Interviewer: A tyrosine stands among small alanines on a helix of our target, a BON domain-containing protein from Rosistilla. The binder is a nanobody, numbered sequentially rather than by an antibody scheme.

The target sequence, possibly a single domain: MRTDIPGTLEVPMRRDLAASPTIDNAYALLASSPHFRYGHHGLTIREDADGSLEIDGRVMSYFLKQAVQEAIRPLGVTIVNRVNVA

The starting nanobody: QVQLVESGGGLVQAGGSLRLSCAASGLTVSDLPMGWFRQAPGKEREFVAAILWGDITNYADSVKGRFTISRDNSKNTQYLQMNSLKPEDTAVYYCAAGDSKGARTGIVFAYWGQGTQVTVSS

Here is the predicted structure of the unmutated complex.
Amino acid sequence: MRTDIPGTLEVPMRRDLAASPTIDNAYALLASSPHFRYGHHGLTIREDADGSLEIDGRVMSYFLKQAVQEAIRPLGVTIVNRVNVA
Amino acid sequence: QVQLVESGGGLVQAGGSLRLSCAASGLTVSDLPMGWFRQAPGKEREFVAAILWGDITNYADSVKGRFTISRDNSKNTQYLQMNSLKPEDTAVYYCAAGDSKGARTGIVFAYWGQGTQVTVSS
């Protein structure tokens, strides 16, 4: 069965084609924090339709969960902090 | 081929000022997160300053009010103006640049310069 539309089924929906500087800035701010200097592999960030950022993932303490939100605060956007504490 | 070349380091007395430059080639400084990190002997590399999309700036608490990051897109160069220098600012300073792919793979600052030494004497 051929139902493919070129580029639609084989290309992941990526926000980088549309340029999402808010998400890129958020990751850069996390990388600026001493709590996350070696990566944020356990954290993912997506932008909602209203421009807010939703953050998911897992950290080791409630202090680190707050540190995520504090690192991104300079963006001045609404943050939905869904990070779990392990 | 991406290259980041730092300059402007040196010896300075406490209370003095230095301006670091980072000339970029193979990337455009206005399109990517740009930053400065530093490493003192025996210590881990630490964040100093970043300039992001929309010219949003962020500073380590230890340098707020004394250091200013900026960029000149016409020269493809970023700068770190360092004022009121203290002996504890002594370190090798590294220019860093983002990669358009790196933000979502967990490594935001993918490109690094060789470093420039800043030494602040009392």

How do they meet?

Designer: The structures are computed, so every effect on binding is a prediction, not a measurement. That tyrosine, Tyr27, shares its helix with Asp24, Asn25, Ala28 and Leu29. The nanobody's CDR loops cover this stretch, while its framework reaches Arg37 in a target loop.

Interviewer: What happens with glutamine in place of the binder's Ile56 and tyrosine in place of Arg104?

Designer: The design is a poorer predicted binder. Originally, Arg104 in CDR3 forms a salt bridge with the target's Asp24, and Ile56 in CDR2 grazes Asn25 and Leu75. Losing the charge pair may hurt, but the variant has no reliable pose to check.

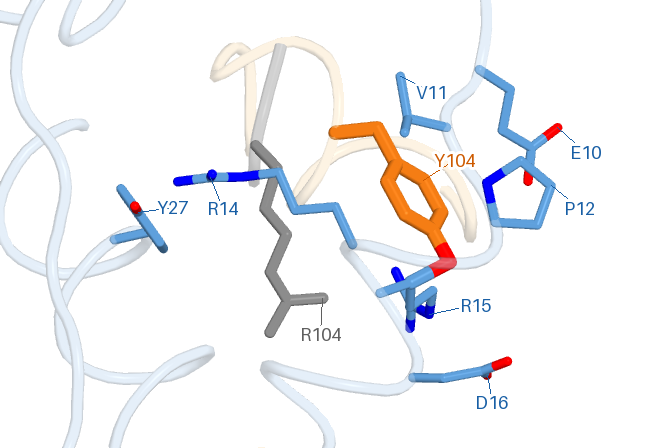
Tyrosine in place of Arg104 near the target's Arg14, Asp16 and Tyr27, with the old side chain gray, the new orange and target residues blue. These views use one predicted model apiece and draw its polar contacts as dashes; the text goes by what most predictions agree on, which may be fewer bonds.

Interviewer: And threonine in place of Arg104, with serine in place of Gly106?

Designer: This comes out behind in the prediction, with an uncertain pose. Threonine cannot form the salt bridge, and serine may restrict CDR3 where glycine brushes the target's His40. Either could be responsible. The starting design remains the incumbent, our best so far.

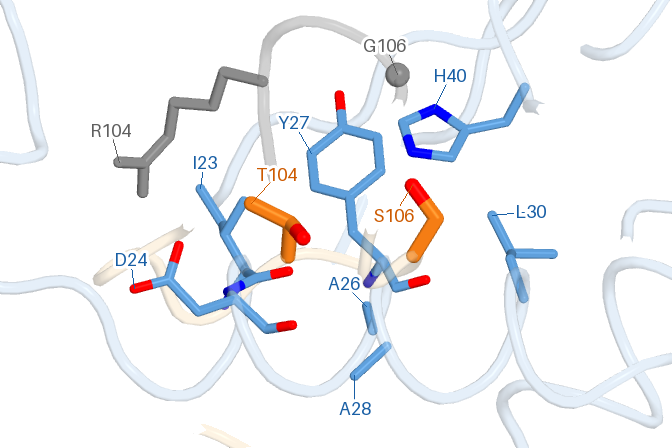
Threonine in place of Arg104 and serine in place of Gly106, overlaid on the earlier pose near the target's Asp24, Tyr27 and His40.

Interviewer: How about leucine in place of Gly98 and valine in place of Gly106?

Designer: That is a better predicted binder and becomes the incumbent. In CDR3, Leu98 rests on the target's Asp24 and Ala28, where glycine had no steady contact, and Val106 lies against His41. The pose shifts, and the binder's Val108 leaves the helix. Added nonpolar packing probably helps, though the mutations cannot be credited separately.

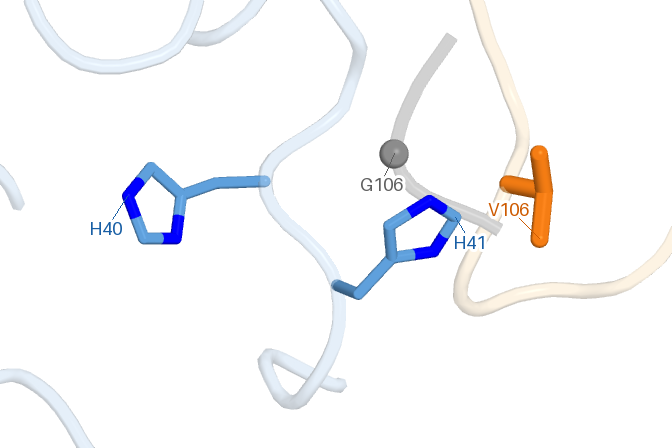
Valine in place of Gly106 beside the target's His40 and His41.

Interviewer: What about glutamine in place of Asn58 and proline in place of Ala103?

Designer: The prediction puts it behind. Gln58 in CDR2 keeps the target's Leu29 and adds Pro74, while Pro103 skims Arg15, where alanine had no steady partner. But the binder moves, so its Pro33 loses Asp24 and Ala28 and its Trp53 loses Pro21. Those losses may outweigh the gains.

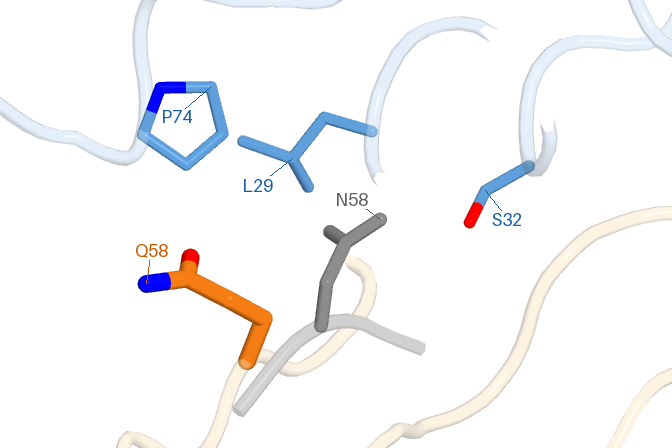
Glutamine in place of Asn58 near the target's Leu29, Ser32 and Pro74.

Interviewer: Glycine in place of Leu52, together with lysine in place of Arg104?

Designer: A far poorer predicted binder, with no dependable pose. Glycine removes the CDR2 side chain covering the target's Asn25 and Leu29. Lysine keeps the charge of Arg104, which now pairs with the target's Asp16, but may not match its geometry. The two effects are entangled.

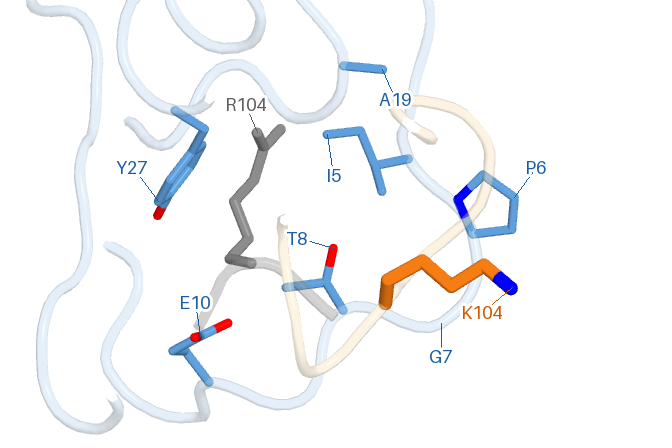
Lysine in place of Arg104, overlaid on the earlier pose near the target's Glu10, Ala19 and Tyr27.

Interviewer: Suppose we put histidine in place of Ser100 and methionine in place of Arg104.

Designer: The prediction is about level, so the incumbent stays. Ser100 in CDR3 only grazes the target's Asp24, whereas histidine leans on it and forms a hydrogen bond. Met104 has no steady contact, giving up the Asp16 salt bridge. Gain and loss may cancel, or that bridge may matter little.

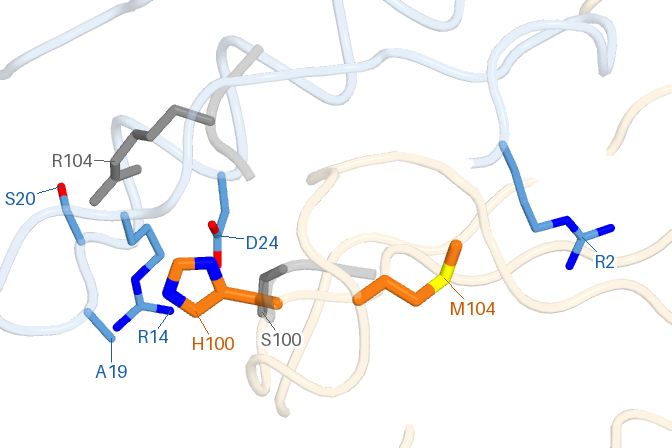
Histidine in place of Ser100 and methionine in place of Arg104 near the target's Arg14 and Asp24, with the old binder overlaid on the new pose.

Interviewer: What does arginine in place of Trp53 do?

Designer: It comes out ahead in the prediction and is carried forward. Like tryptophan, this CDR2 arginine lies against the target's Pro21 and keeps a backbone hydrogen bond to Asn25. It gives up packing against Asn25 but adds a salt bridge to Asp24. A long, positive side chain seems well suited to reaching that acid.

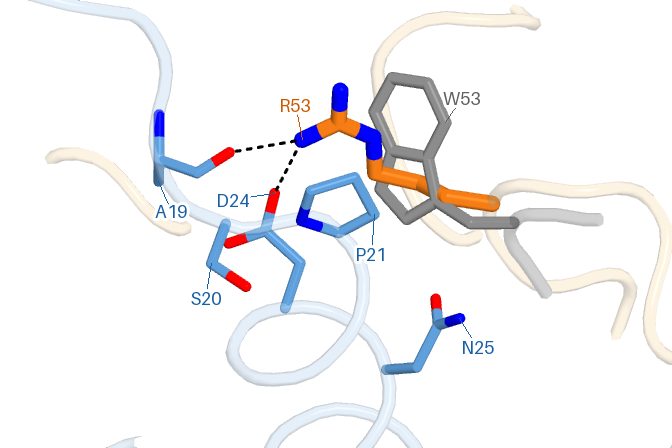
Arginine in place of Trp53 beside the target's Pro21, Asp24 and Asn25.

Interviewer: And lysine in place of Asp31?

Designer: Predicted binding hardly changes, and the incumbent stands. Neither side chain at this CDR1 position steadily touches the target, which probably explains why reversing the charge matters so little.

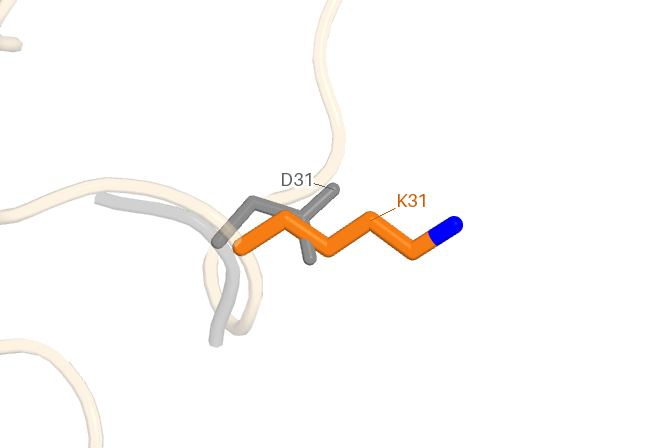
Lysine in place of Asp31, with no target residue close enough to draw.

Interviewer: What about serine in place of Leu52?

Designer: It falls far behind in the prediction, and no convincing pose emerges. With only one mutation, the loss belongs to position 52. Small, polar serine presumably cannot replace leucine's nonpolar cover over the target's Asn25 and Leu29.

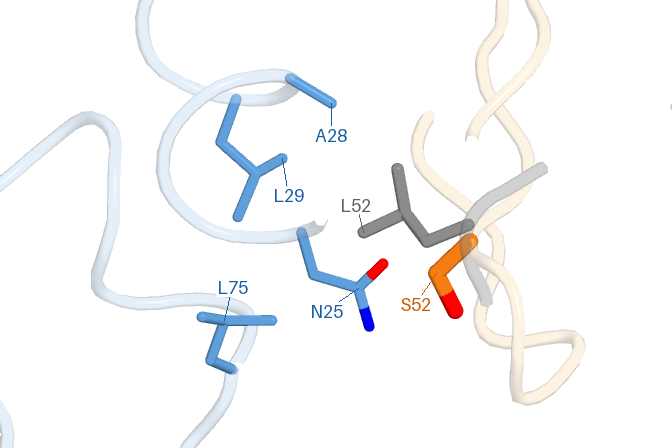
Serine in place of Leu52, overlaid on the earlier pose near the target's Asn25, Ala28 and Leu29.

Interviewer: Histidine in place of Asn58?

Designer: This gives a better predicted binder, our new incumbent. Both side chains touch the target's Leu29, though a flat ring may fit it better. The pose also adjusts, bringing the framework's Glu44 snugly against the target's Arg37. The contacts leave the cause open.

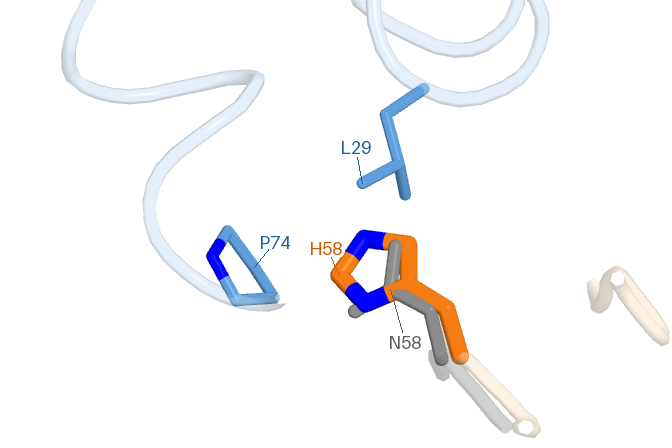
Histidine in place of Asn58 beside the target's Leu29 and Pro74.

Interviewer: How does it fare with valine in place of Leu98 and leucine in place of Ser100?

Designer: It roughly ties in the prediction, so neither is kept. The shorter valine holds the target's Ala28 but loses Tyr27. Leu100 trades the hydrogen bond serine now makes with Asp24 for packing. Elsewhere, the binder's Phe109 gains Ser32 while its Pro33 loses Asp24, and the exchanges appear to balance.

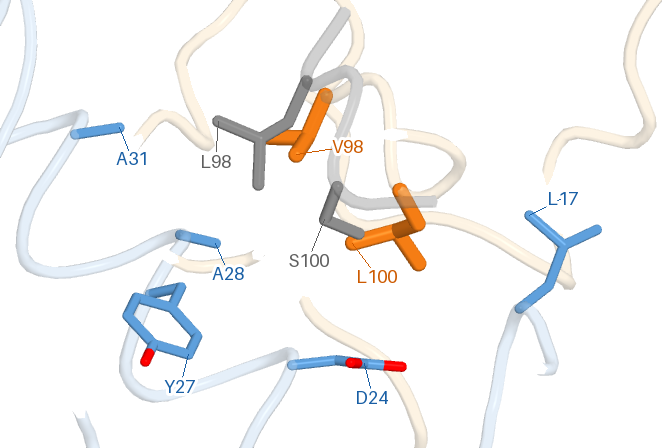
Valine in place of Leu98 and leucine in place of Ser100 near the target's Asp24, Tyr27 and Ala28.

Interviewer: And arginine in place of Leu52, plus proline in place of Val106?

Designer: The result is a far poorer predicted binder without a settled pose. Arginine brings a charge to where leucine meets the target's Leu29, a likely mismatch. Proline could also distort CDR3, where valine now only brushes the target's His40.

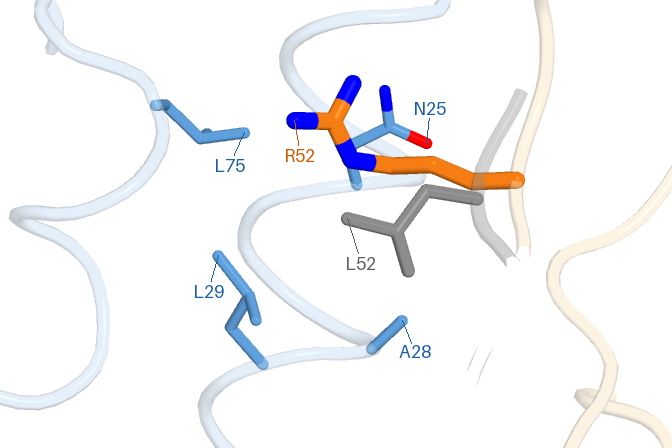
Arginine in place of Leu52, overlaid on the earlier pose near the target's Asn25, Leu29 and Leu75.

Interviewer: What about glycine in place of both Val106 and Ile107?

Designer: The design comes out ahead in the prediction and takes over as incumbent. Position 107 loses its packing on the target's Tyr27 but keeps its hydrogen bond to His40, which uses the binder's backbone. Gly106 skims both residues, and the binder's Leu98 regains Asp24. Perhaps a more flexible CDR3 settles better. Restoring Gly106 also suggests that Leu98 is the more useful of the earlier pair.

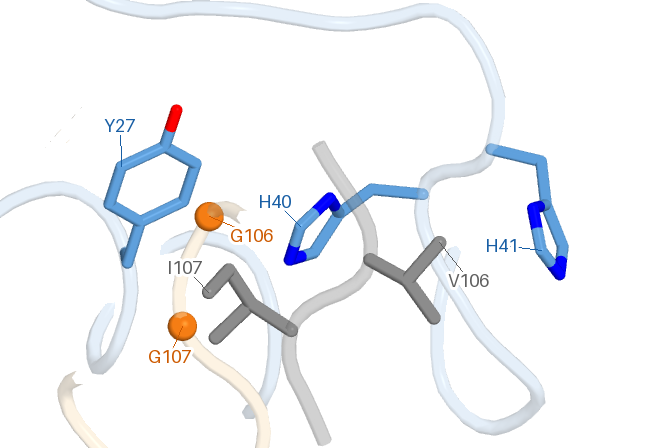
Glycine in place of Val106 and Ile107 near the target's Tyr27, His40 and His41.

Interviewer: Lysine in place of Leu52, with valine in place of Gly107?

Designer: The prediction leaves it far behind, with no trustworthy pose. Lysine puts a charge where leucine covers the target's Asn25 and Leu29. Valine might disturb the backbone bond to the target's His40, but its share is unknown.

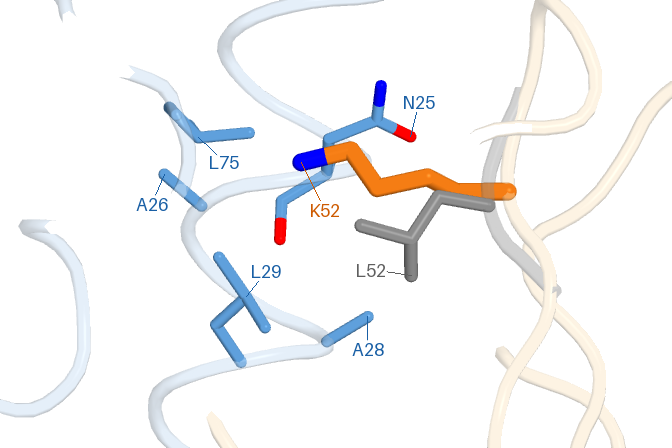
Lysine in place of Leu52, overlaid on the earlier pose near the target's Asn25, Ala28 and Leu29.

Interviewer: What happens with isoleucine in place of both Leu98 and Val108?

Designer: It is a poorer predicted binder. Leu98 spans the target's Asp24, Tyr27 and Ala28, but isoleucine retains only Ala28. Position 108 loosens against His40, and the binder's Phe109 loses Ala28. Branching near the backbone may limit reach at 98, although valine was tolerated there alongside Leu100, so this mutation cannot take all the blame.

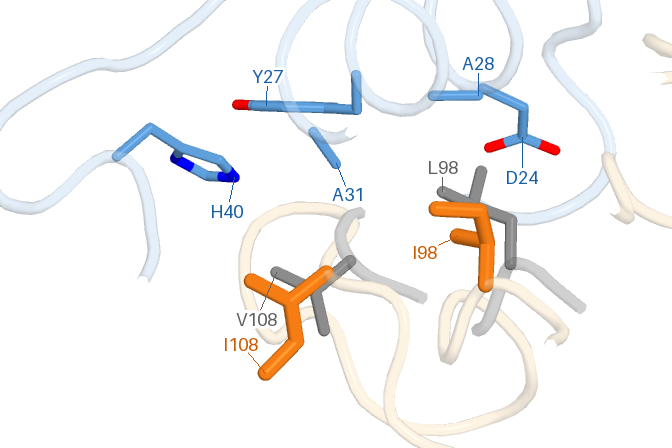
Isoleucine in place of Leu98 and Val108 near the target's Tyr27, Ala28 and His40.

Interviewer: And glutamine in place of Leu52, with histidine in place of Lys101?

Designer: This is a far poorer predicted binder, and its pose is unresolved. Lys101 in CDR3 scarcely reaches the target's Asp16, so suspicion falls on position 52. Glutamine is near leucine's size, but its polar amide may suit the target's Leu29 badly.

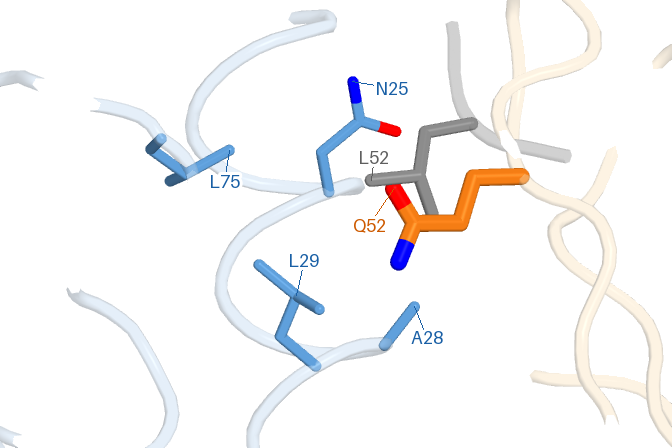
Glutamine in place of Leu52 near the target's Asn25, Ala28 and Leu29.

Interviewer: Tyrosine in place of Phe109?

Designer: The two are about even in the prediction, and phenylalanine stays. This CDR3 ring keeps the target's Ala31 but loses Ala28, and the added hydroxyl brings no evident benefit.

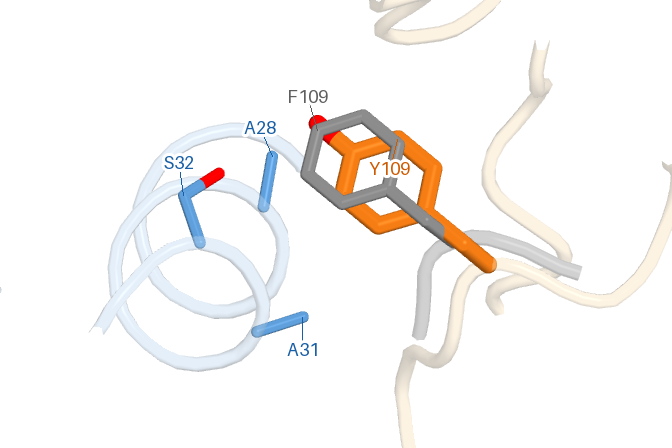
Tyrosine in place of Phe109 beside the target's Ala28, Ala31 and Ser32.

Interviewer: Which design is best overall?

Designer: The incumbent, carrying Arg53, His58, Leu98 and Gly107. It is a far better predicted binder than the start, though its modeled interface is only moderately certain.

Its sequence: QVQLVESGGGLVQAGGSLRLSCAASGLTVSDLPMGWFRQAPGKEREFVAAILRGDITHYADSVKGRFTISRDNSKNTQYLQMNSLKPEDTAVYYCAALDSKGARTGGVFAYWGQGTQVTVSS

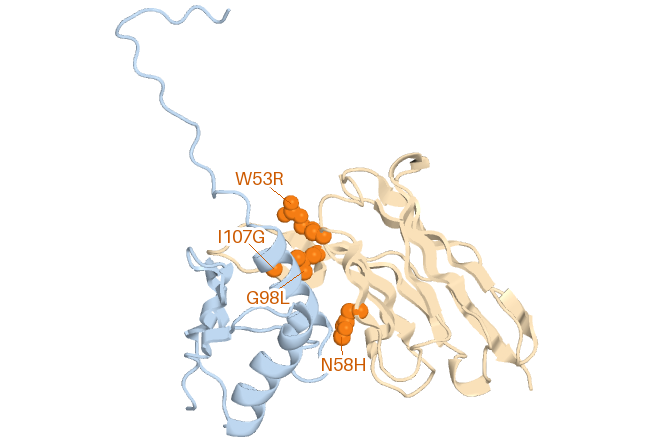
The final complex, with the target pale blue, the binder pale orange and side chains that differ from the start as orange spheres.

Interviewer: So what does this target want from a binder?

Designer: The predictions favor nonpolar cover along its helix: the binder's Leu52 over Asn25 and Leu29, Leu98 over Tyr27 and Ala28, and an aromatic ring at 109 against Ala31. Histidine at 58 is preferred to asparagine beside Leu29.

They also favor polar partners for the target's Asp24, a salt bridge from Arg53 and a hydrogen bond from Ser100. Glycines at binder positions 106 and 107 suit the loop around His40, and the framework's Glu44 and Arg45 hold the target's Arg37. The binder's Arg104 is less clearly useful, since its partners vary and it ends near the like-charged Arg14.

Above all, the predictions argue against a tiny, polar or charged replacement for Leu52. Every design with one falls far behind, though only serine is tested alone.